Client: The target is a STAS-like domain-containing protein from Paenibacillus, possibly just one domain of it: MEIKIQNIVGDNCITREDGQKVYELIFPLLQRKDVVTLDFNNIGVFTSPFLNSAIGPLFKDFSREELREQLLFVNINSVGKSLMKIVIENSSRYYSDEKFRKVHDDILSENEDDGEEN

The starting binder is a nanobody: QVQLQESGGGLVQAGGSLRLSCAASGGIFSSRIMGWFRQAPGKEREFVAASPRSGGSTYYADSVRGRFTISRDNAKNTVYLEMNSLKPEDTAVYYCAAENEWFPILNDADQYGFWGQGTQVTVSS

The two are predicted to dock like this:
Amino acid sequence: MEIKIQNIVGDNCITREDGQKVYELIFPLLQRKDVVTLDFNNIGVFTSPFLNSAIGPLFKDFSREELREQLLFVNINSVGKSLMKIVIENSSRYYSDEKFRKVHDDILSENEDDGEEN
Amino acid sequence: QVQLQESGGGLVQAGGSLRLSCAASGGIFSSRIMGWFRQAPGKEREFVAASPRSGGSTYYADSVRGRFTISRDNAKNTVYLEMNSLKPEDTAVYYCAAENEWFPILNDADQYGFWGQGTQVTVSS
Repeated sequence: MEIKIQNIVGDNCITREDGQKVYELIFPLLQRKDVVTLDFNNIGVFTSPFLNSAIGPLFKDFSREELREQLLFVNINSVGKSLMKIVIENSSRYYSDEKFRKVHDDILSENEDDGEEN
Repeated sequence: QVQLQESGGGLVQAGGSLRLSCAASGGIFSSRIMGWFRQAPGKEREFVAASPRSGGSTYYADSVRGRFTISRDNAKNTVYLEMNSLKPEDTAVYYCAAENEWFPILNDADQYGFWGQGTQVTVSS
């Protein structure tokens, strides 16, 4: 399935609110195991708040491997490429570490250990 | 290190068909997006088709949609481009490419880090 981002958010990918619109649209498609291609044609401006809201939270519920196979991109400009790479790398690392940390903390908390929160 | 070798190019009459093959070596073929690009004399290299790792939808440039089919055989580490209803405008060197990053921009050559040497396709009228 191809989704033209311009039709959802207009000419610019700026706000966290618009990023959340994109997230809410693609999340159920990914849950159904659809392959989703995001088309950024005619998008002039990208921001980190937008991409963090649109893409970042996907790593909470989908593995890196699942997203690599299901979430594809076309027509993204050079600024968007750079920001997207950073967002994906940070989100993938954060949620991978969070899942490990949560499992470890749950075990320690059940045993009354000193699992300090950071 | 991924190495790519194209084959199957040649001279064909307009309306004809041709099948390109691209054999990959160096390991992790099944985990990579594979693509075909082409370059006509005096023109910039352009995107033709991309095959996701597995089970995903293929993506085509508008100029070839419905005429070309990309496919892959992960057991043989090979990607194919079946070209039907060929036109003189399809004359170009065709390059096989493999992604070097996990989040590929399918139609952006910069996101492909491994390239074959190319195979010539010439379509005569």

Where do they meet?

Consultant: On target strand residues including E2 and L72 to V74, loop residues N75 and I76, and helical residues including R68, E69, K81 and I88. The binder's CDR3 loop supplies most contacts. Numbering is sequential along each chain, not an antibody scheme. Every structure and binding effect here is computed, not measured.

Client: Step one is I28S/R53N. Binder I28 in CDR1 has no steady contact, while R53 in CDR2 pairs with target E65 and E69 but lies near R68. Does the variant retain less affinity?

Consultant: No, it is predicted to hold more and becomes the incumbent, our best design so far. S28 makes no steady contact, and N53 only grazes target E69. Relieving repulsion from R68 may outweigh the lost salt bridges, though neither mutation is isolated.

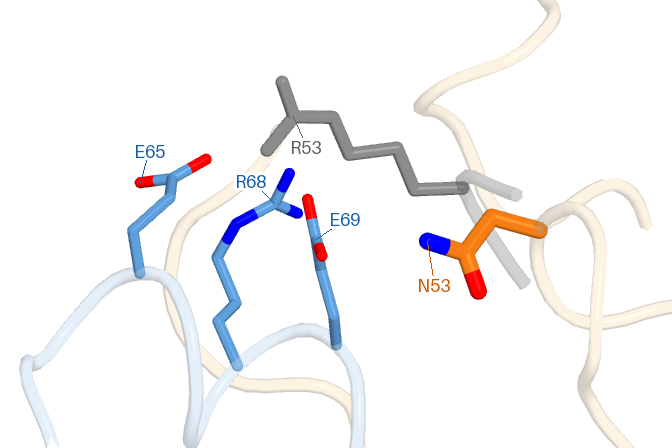
R53N near target E65, R68 and E69, with the old side chain gray, the new one orange and target residues blue. The close-ups each come from a single predicted structure, whose polar contacts are dashed; a bond that most other predictions lack is treated as absent in the text.

Client: Next is Y59N/N107L. Binder Y59 in CDR2 rests on target E2 and V74; N107 in CDR3 touches V74 and hydrogen-bonds to N75's side chain and backbone. Keep or drop?

Consultant: Drop it; predicted binding suffers badly. No reliable pose emerges. Leucine cannot form side-chain hydrogen bonds and asparagine lacks tyrosine's broad ring, so either could be responsible.

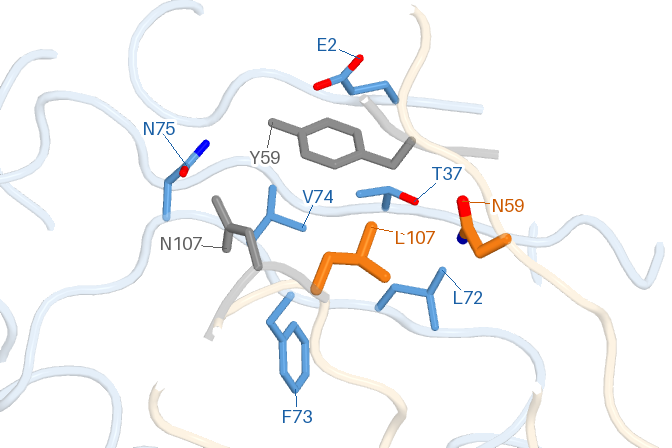
Y59N and N107L with target E2, V74 and N75.

Client: Y59D/E101W replaces that same tyrosine and CDR3's E101, now only brushing target R68. Is that affinity-maturing?

Consultant: No, it sharply erodes predicted affinity, and the placement is uncertain. Aspartate near target E2 could be repelled, and tryptophan may crowd the loop.

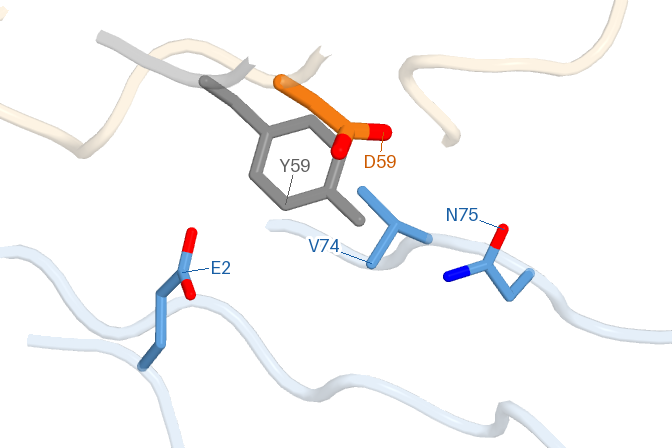
Y59D with target E2, V74 and N75.

Client: Assess F103D/P104I, in CDR3. F103 lies against target F73, M84, K85 and I88; P104 meets R68 and L72, with a backbone bond to F73.

Consultant: Likely to lose much affinity, with no trustworthy pose. A charge probably suits that largely hydrophobic patch poorly, and removing proline may loosen the loop.

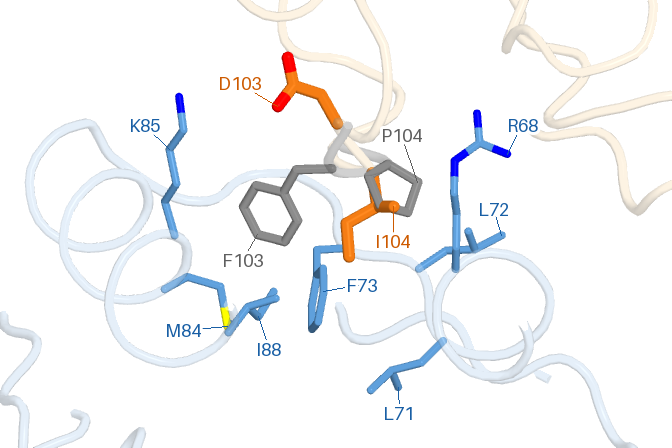
F103D and P104I with target R68, F73, M84 and I88.

Client: L106W/N107L changes the asparagine bonded to target N75, plus L106, which covers L72 and V74 and bonds backbone to backbone with F73. Should I worry?

Consultant: Yes, binding is predicted to worsen greatly. The pose shifts: W106 moves against target F73, I76, K81, M84 and K85, and the hydrogen bonds from both positions vanish. Extra bulk seems no substitute for alignment along the strand.

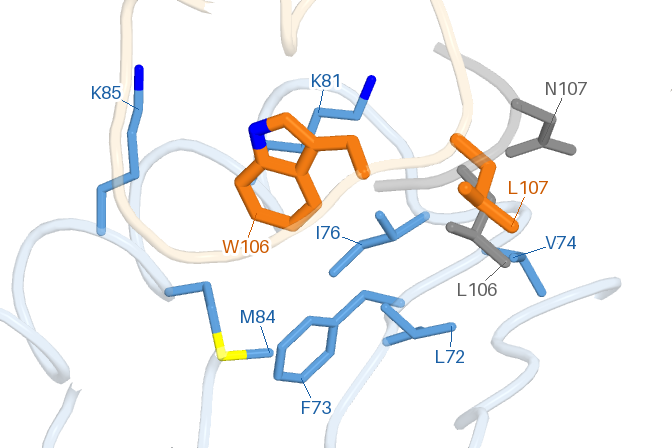
L106W and N107L with target L72, F73, V74 and M84.

Client: S31E/L106I alters that leucine and CDR1's S31, which has a backbone hydrogen bond to target R68. Better or worse?

Consultant: Much worse, by prediction. Without a dependable pose, contacts cannot explain it. Isoleucine branches close to the backbone and might fit awkwardly, but S31E could also be responsible.

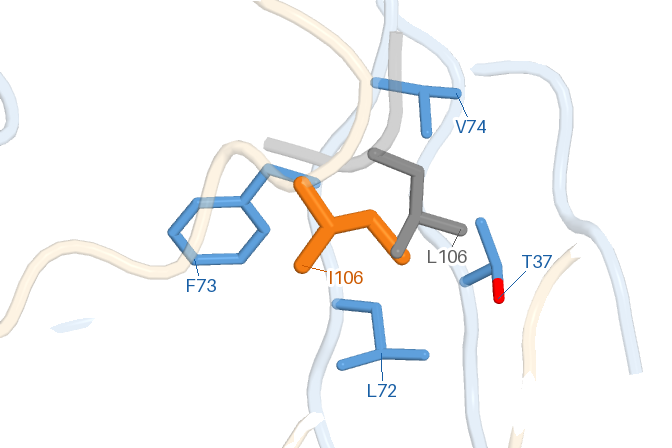
L106I with target L72, F73 and V74.

Client: Now E101A/W102P in CDR3. E101 grazes target R68, and W102 leans on R64. Does this retain less affinity?

Consultant: No, it is expected to hold more and becomes the incumbent. Both new residues bond to target R68 through their backbones, and P102 touches K85, although binder S31 loses its R68 bond. Proline may shape the loop so that its carbonyls face the arginine, but the two mutations share the credit.

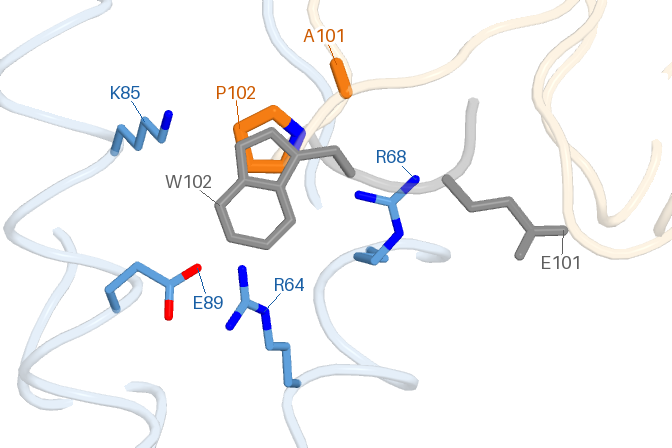
E101A and W102P with target R64, R68 and K85.

Client: E99F/L106I replaces CDR3's E99, salt-bridged to target R68, and the leucine over L72 and V74. Keep or drop?

Consultant: Drop it; modelled binding suffers heavily. I106 preserves leucine's contacts, while F99 finds no steady partner. That points toward the lost salt bridge without clearing isoleucine.

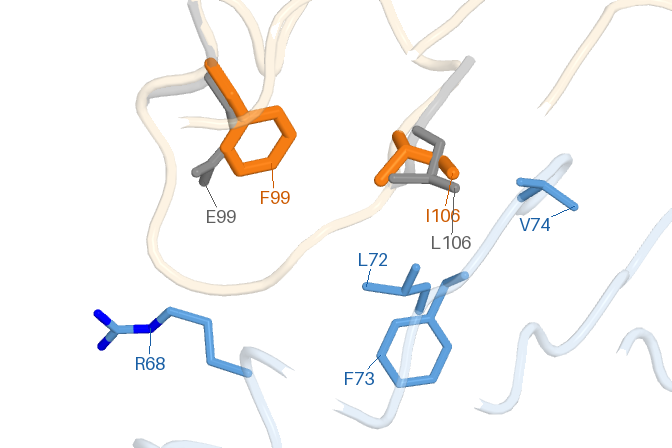
E99F and L106I with target R68, L72, F73 and V74.

Client: Would F103I/I105V mature affinity? F103 contacts target F73, K81, M84, K85 and I88; nearby I105 contacts F73, I76 and K81.

Consultant: No, predicted affinity stays about flat, so the incumbent stands. I103 keeps target K81, M84 and I88, V105 keeps isoleucine's partners, and binder P104 gains packing on F73. Smaller hydrophobic residues apparently suffice here.

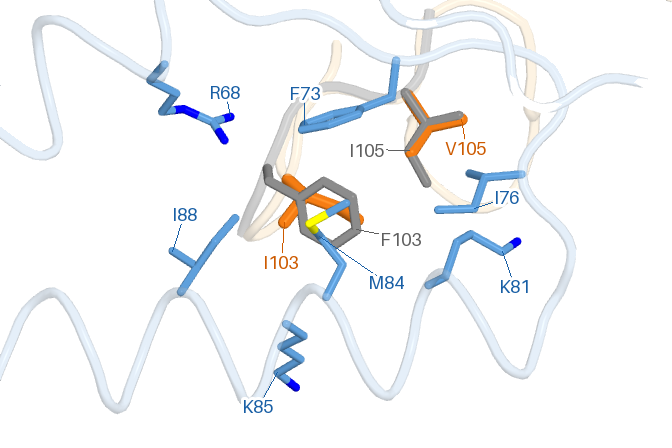
F103I and I105V with target F73, I76, K81, M84 and I88.

Client: Assess F103I/P104A, changing the same phenylalanine and the proline against target R68 and L72.

Consultant: Likely to lose affinity. A104 keeps target L72 and the backbone bond to F73 but loses R68; I103 touches M84, K85 and I88. Since F103I is tolerated alongside I105V, losing proline's packing and rigidity is the likelier cause.

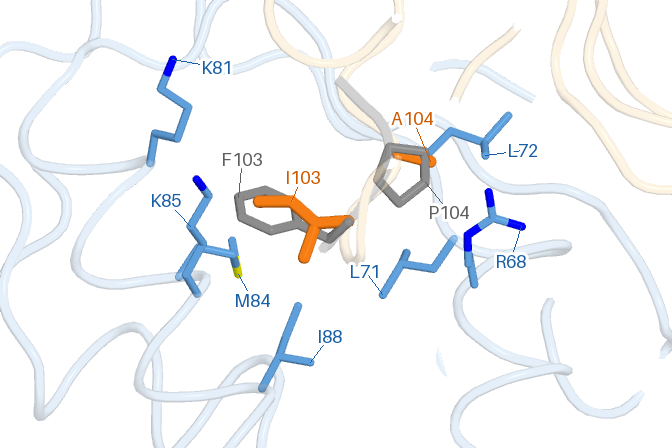
F103I and P104A with target R68, L72, M84 and I88.

Client: P52M/N107K swaps CDR2's P52, resting on target L72, and the asparagine bonded to N75. Might that wreck binding?

Consultant: Yes, the predicted loss is large. M52 adds contact with target E69, but K107 loses the N75 bonds, and binder Y59 slips off E2 and V74. Lysine is probably too long to reproduce asparagine's geometry.

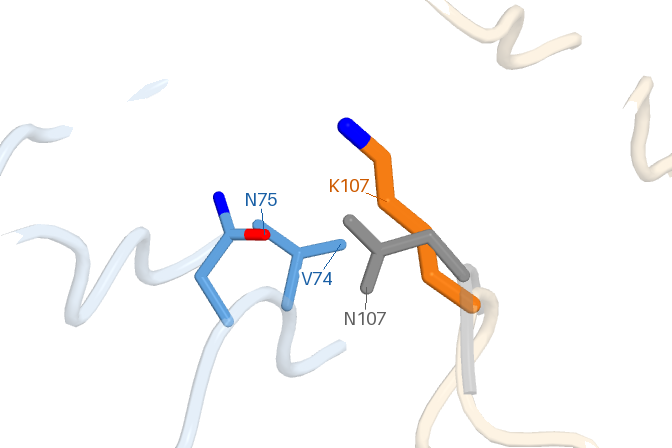
N107K with target V74 and N75.

Client: In P102W/L106F, the outgoing proline bonds to target R68 and touches K85, and the leucine lies along L72 to V74. Better or worse?

Consultant: Far worse in the prediction, with no convincing pose. The starting binder accommodates W102, so I suspect crowding by F106, though reversing the proline may contribute.

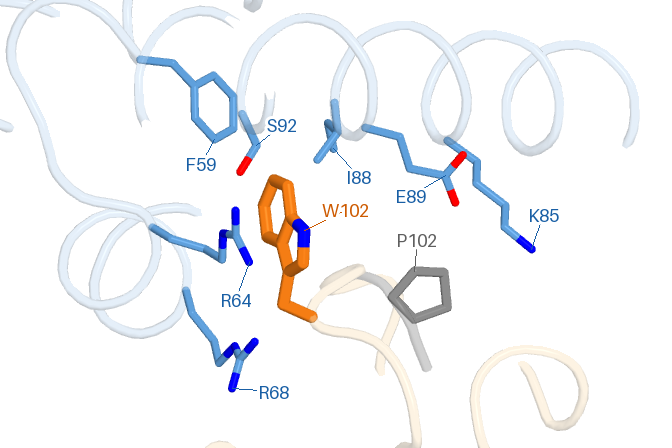
P102W with target R64, R68 and K85.

Client: N53L/N107R replaces two asparagines, one skimming target E69, the other bonded to N75. Does it retain less affinity?

Consultant: Yes, much less is predicted. L53 packs against target E69, but R107 keeps only V74, and binder Y59 trades E2 and V74 for a hydrogen bond to T37. As with lysine, a long side chain seems to unsettle this end of the interface.

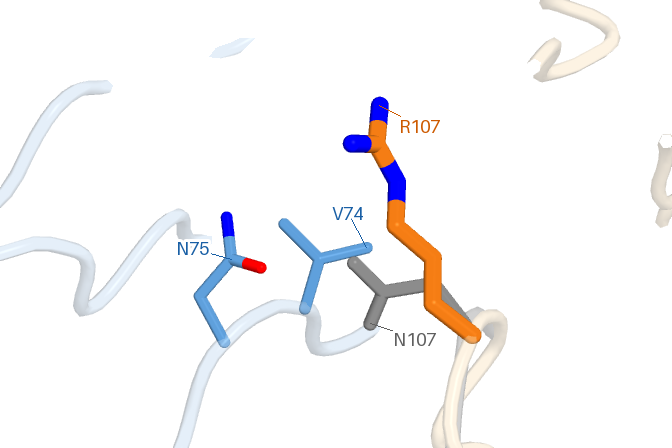
N107R with target V74 and N75.

Client: Y59F/I105V trims the tyrosine on target E2 and V74 and the isoleucine on F73, I76 and K81. Keep or drop?

Consultant: Either way; predicted binding hardly shifts, and the incumbent stays. Binder F59 preserves both contacts, while V105 loses only target K81. The ring apparently matters more than its hydroxyl.

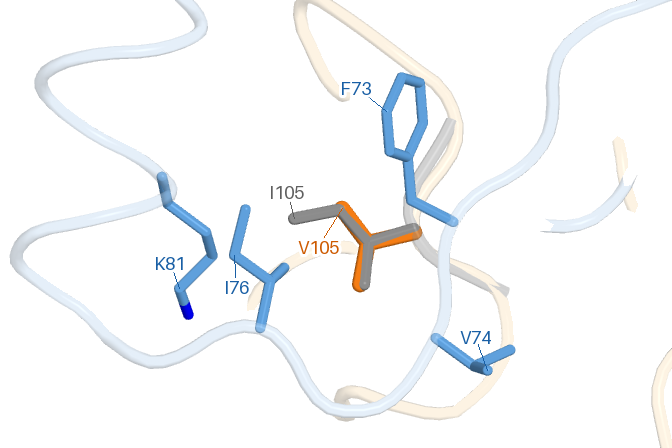
I105V with target F73, I76 and K81.

Client: Y59D/N107M changes the two residues on target V74, which also reach E2 and N75 respectively. Is it affinity-maturing?

Consultant: No, computed affinity erodes severely, and no pose is credible. Losing both the ring and the amide's hydrogen bonds is a plausible cause, but their shares are unknown.

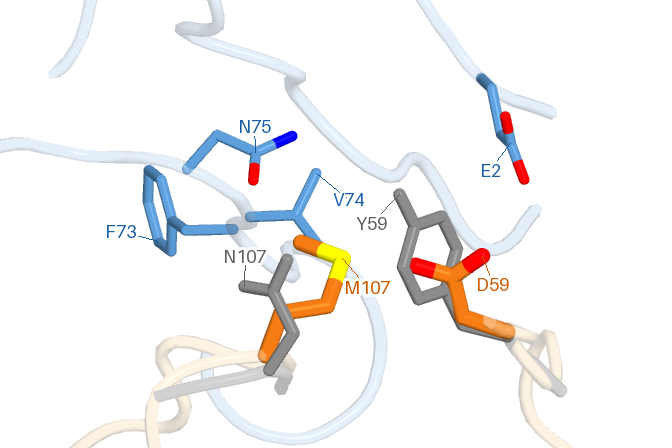
Y59D and N107M, laid onto the earlier design's pose, with target E2, V74 and N75.

Client: Assess P52Y/E99Q. The proline touches target L72, and the glutamate pairs with R68.

Consultant: Likely to lose affinity. Y52 keeps target L72, packs against E69 and bonds to its backbone, but Q99 has no stable contact. Those gains probably cannot repay the missing charge pair.

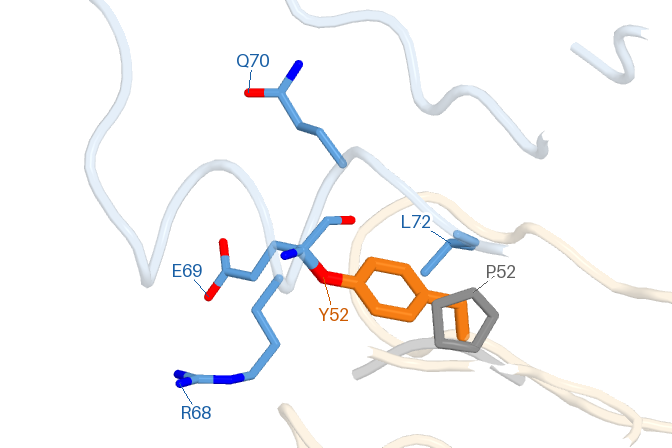
P52Y with target R68, E69 and L72.

Client: E99A/I105Q replaces that glutamate and the isoleucine against target F73, I76 and K81. Should I worry?

Consultant: Yes, binding is predicted to fall steeply. A99 scarcely reaches target R68. Q105 keeps F73 and I76 and bonds to I76's backbone, but loses K81. The missing salt bridge is again suspect, as is a polar group in a hydrophobic spot.

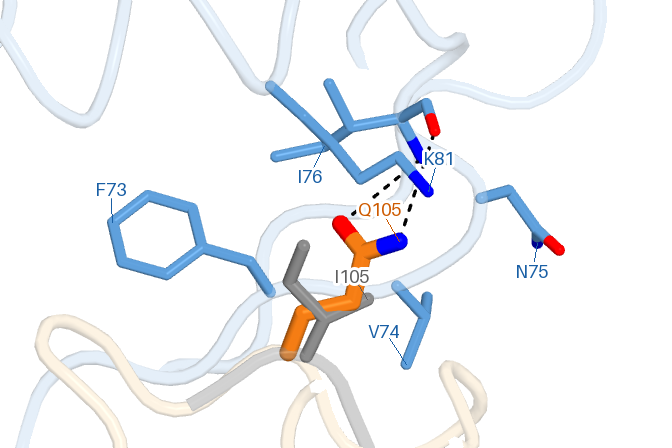
I105Q with target F73, I76 and K81.

Client: With I33Y/Q111D, CDR1's I33 starts out just brushing target L72, and CDR3's Q111 just brushing K81. Better or worse?

Consultant: Better, by prediction, so it becomes the incumbent. Y33 packs against target R68 and L72 and bonds to R68's backbone, while D111 forms a salt bridge with K81. Binder S31 regains its R68 bond and N53 bonds to E69's backbone, though F103 trades target K81 and M84 for F59. Both mutations plausibly turn marginal contacts into useful ones; neither is isolated.

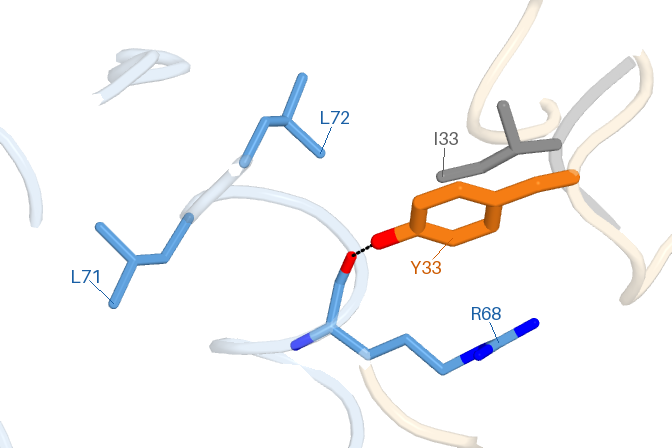
I33Y with target R68, L71 and L72.

Client: Which design is best overall?

Consultant: That one, carrying I28S/I33Y/R53N/E101A/W102P/Q111D. It is predicted to bind far better than the start, with a confidently modelled interface: QVQLQESGGGLVQAGGSLRLSCAASGGSFSSRYMGWFRQAPGKEREFVAASPNSGGSTYYADSVRGRFTISRDNAKNTVYLEMNSLKPEDTAVYYCAAENAPFPILNDADDYGFWGQGTQVTVSS

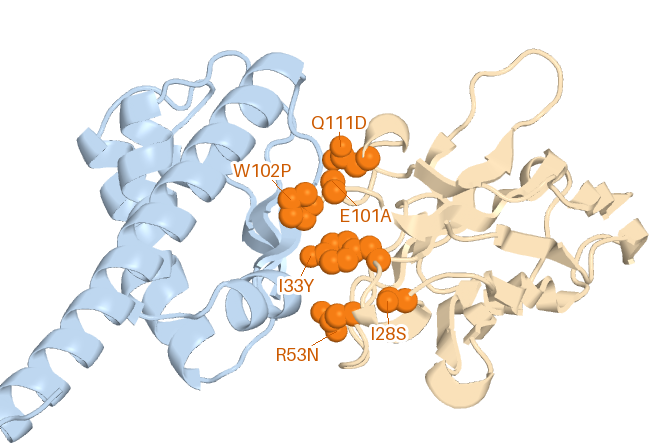
The whole final complex, target pale blue and binder pale orange, with side chains that differ from the start as orange spheres.

Client: What does this target want from a binder?

Consultant: The predictions favor surrounding target R68 with an acid at binder 99, backbone hydrogen bonds from 31, 101 and 102, and tyrosine at 33. Target K81 suits acids at 108 and 111. Between them, hydrophobic side chains at 103 and 105 cover the patch around target F73, I76 and I88, with some latitude in size. Along the target strand, the predictions favor proline at binder 104, leucine at 106, asparagine at 107 for the N75 bonds, and an aromatic ring at 59.

They disfavor removing the charge at 99, polar residues at 59, 103 or 105, bulkier or beta-branched residues at 106, and long or hydrophobic replacements at 107, and possibly a positive charge at 53. Because the mutations come in pairs, each single-position preference remains an inference.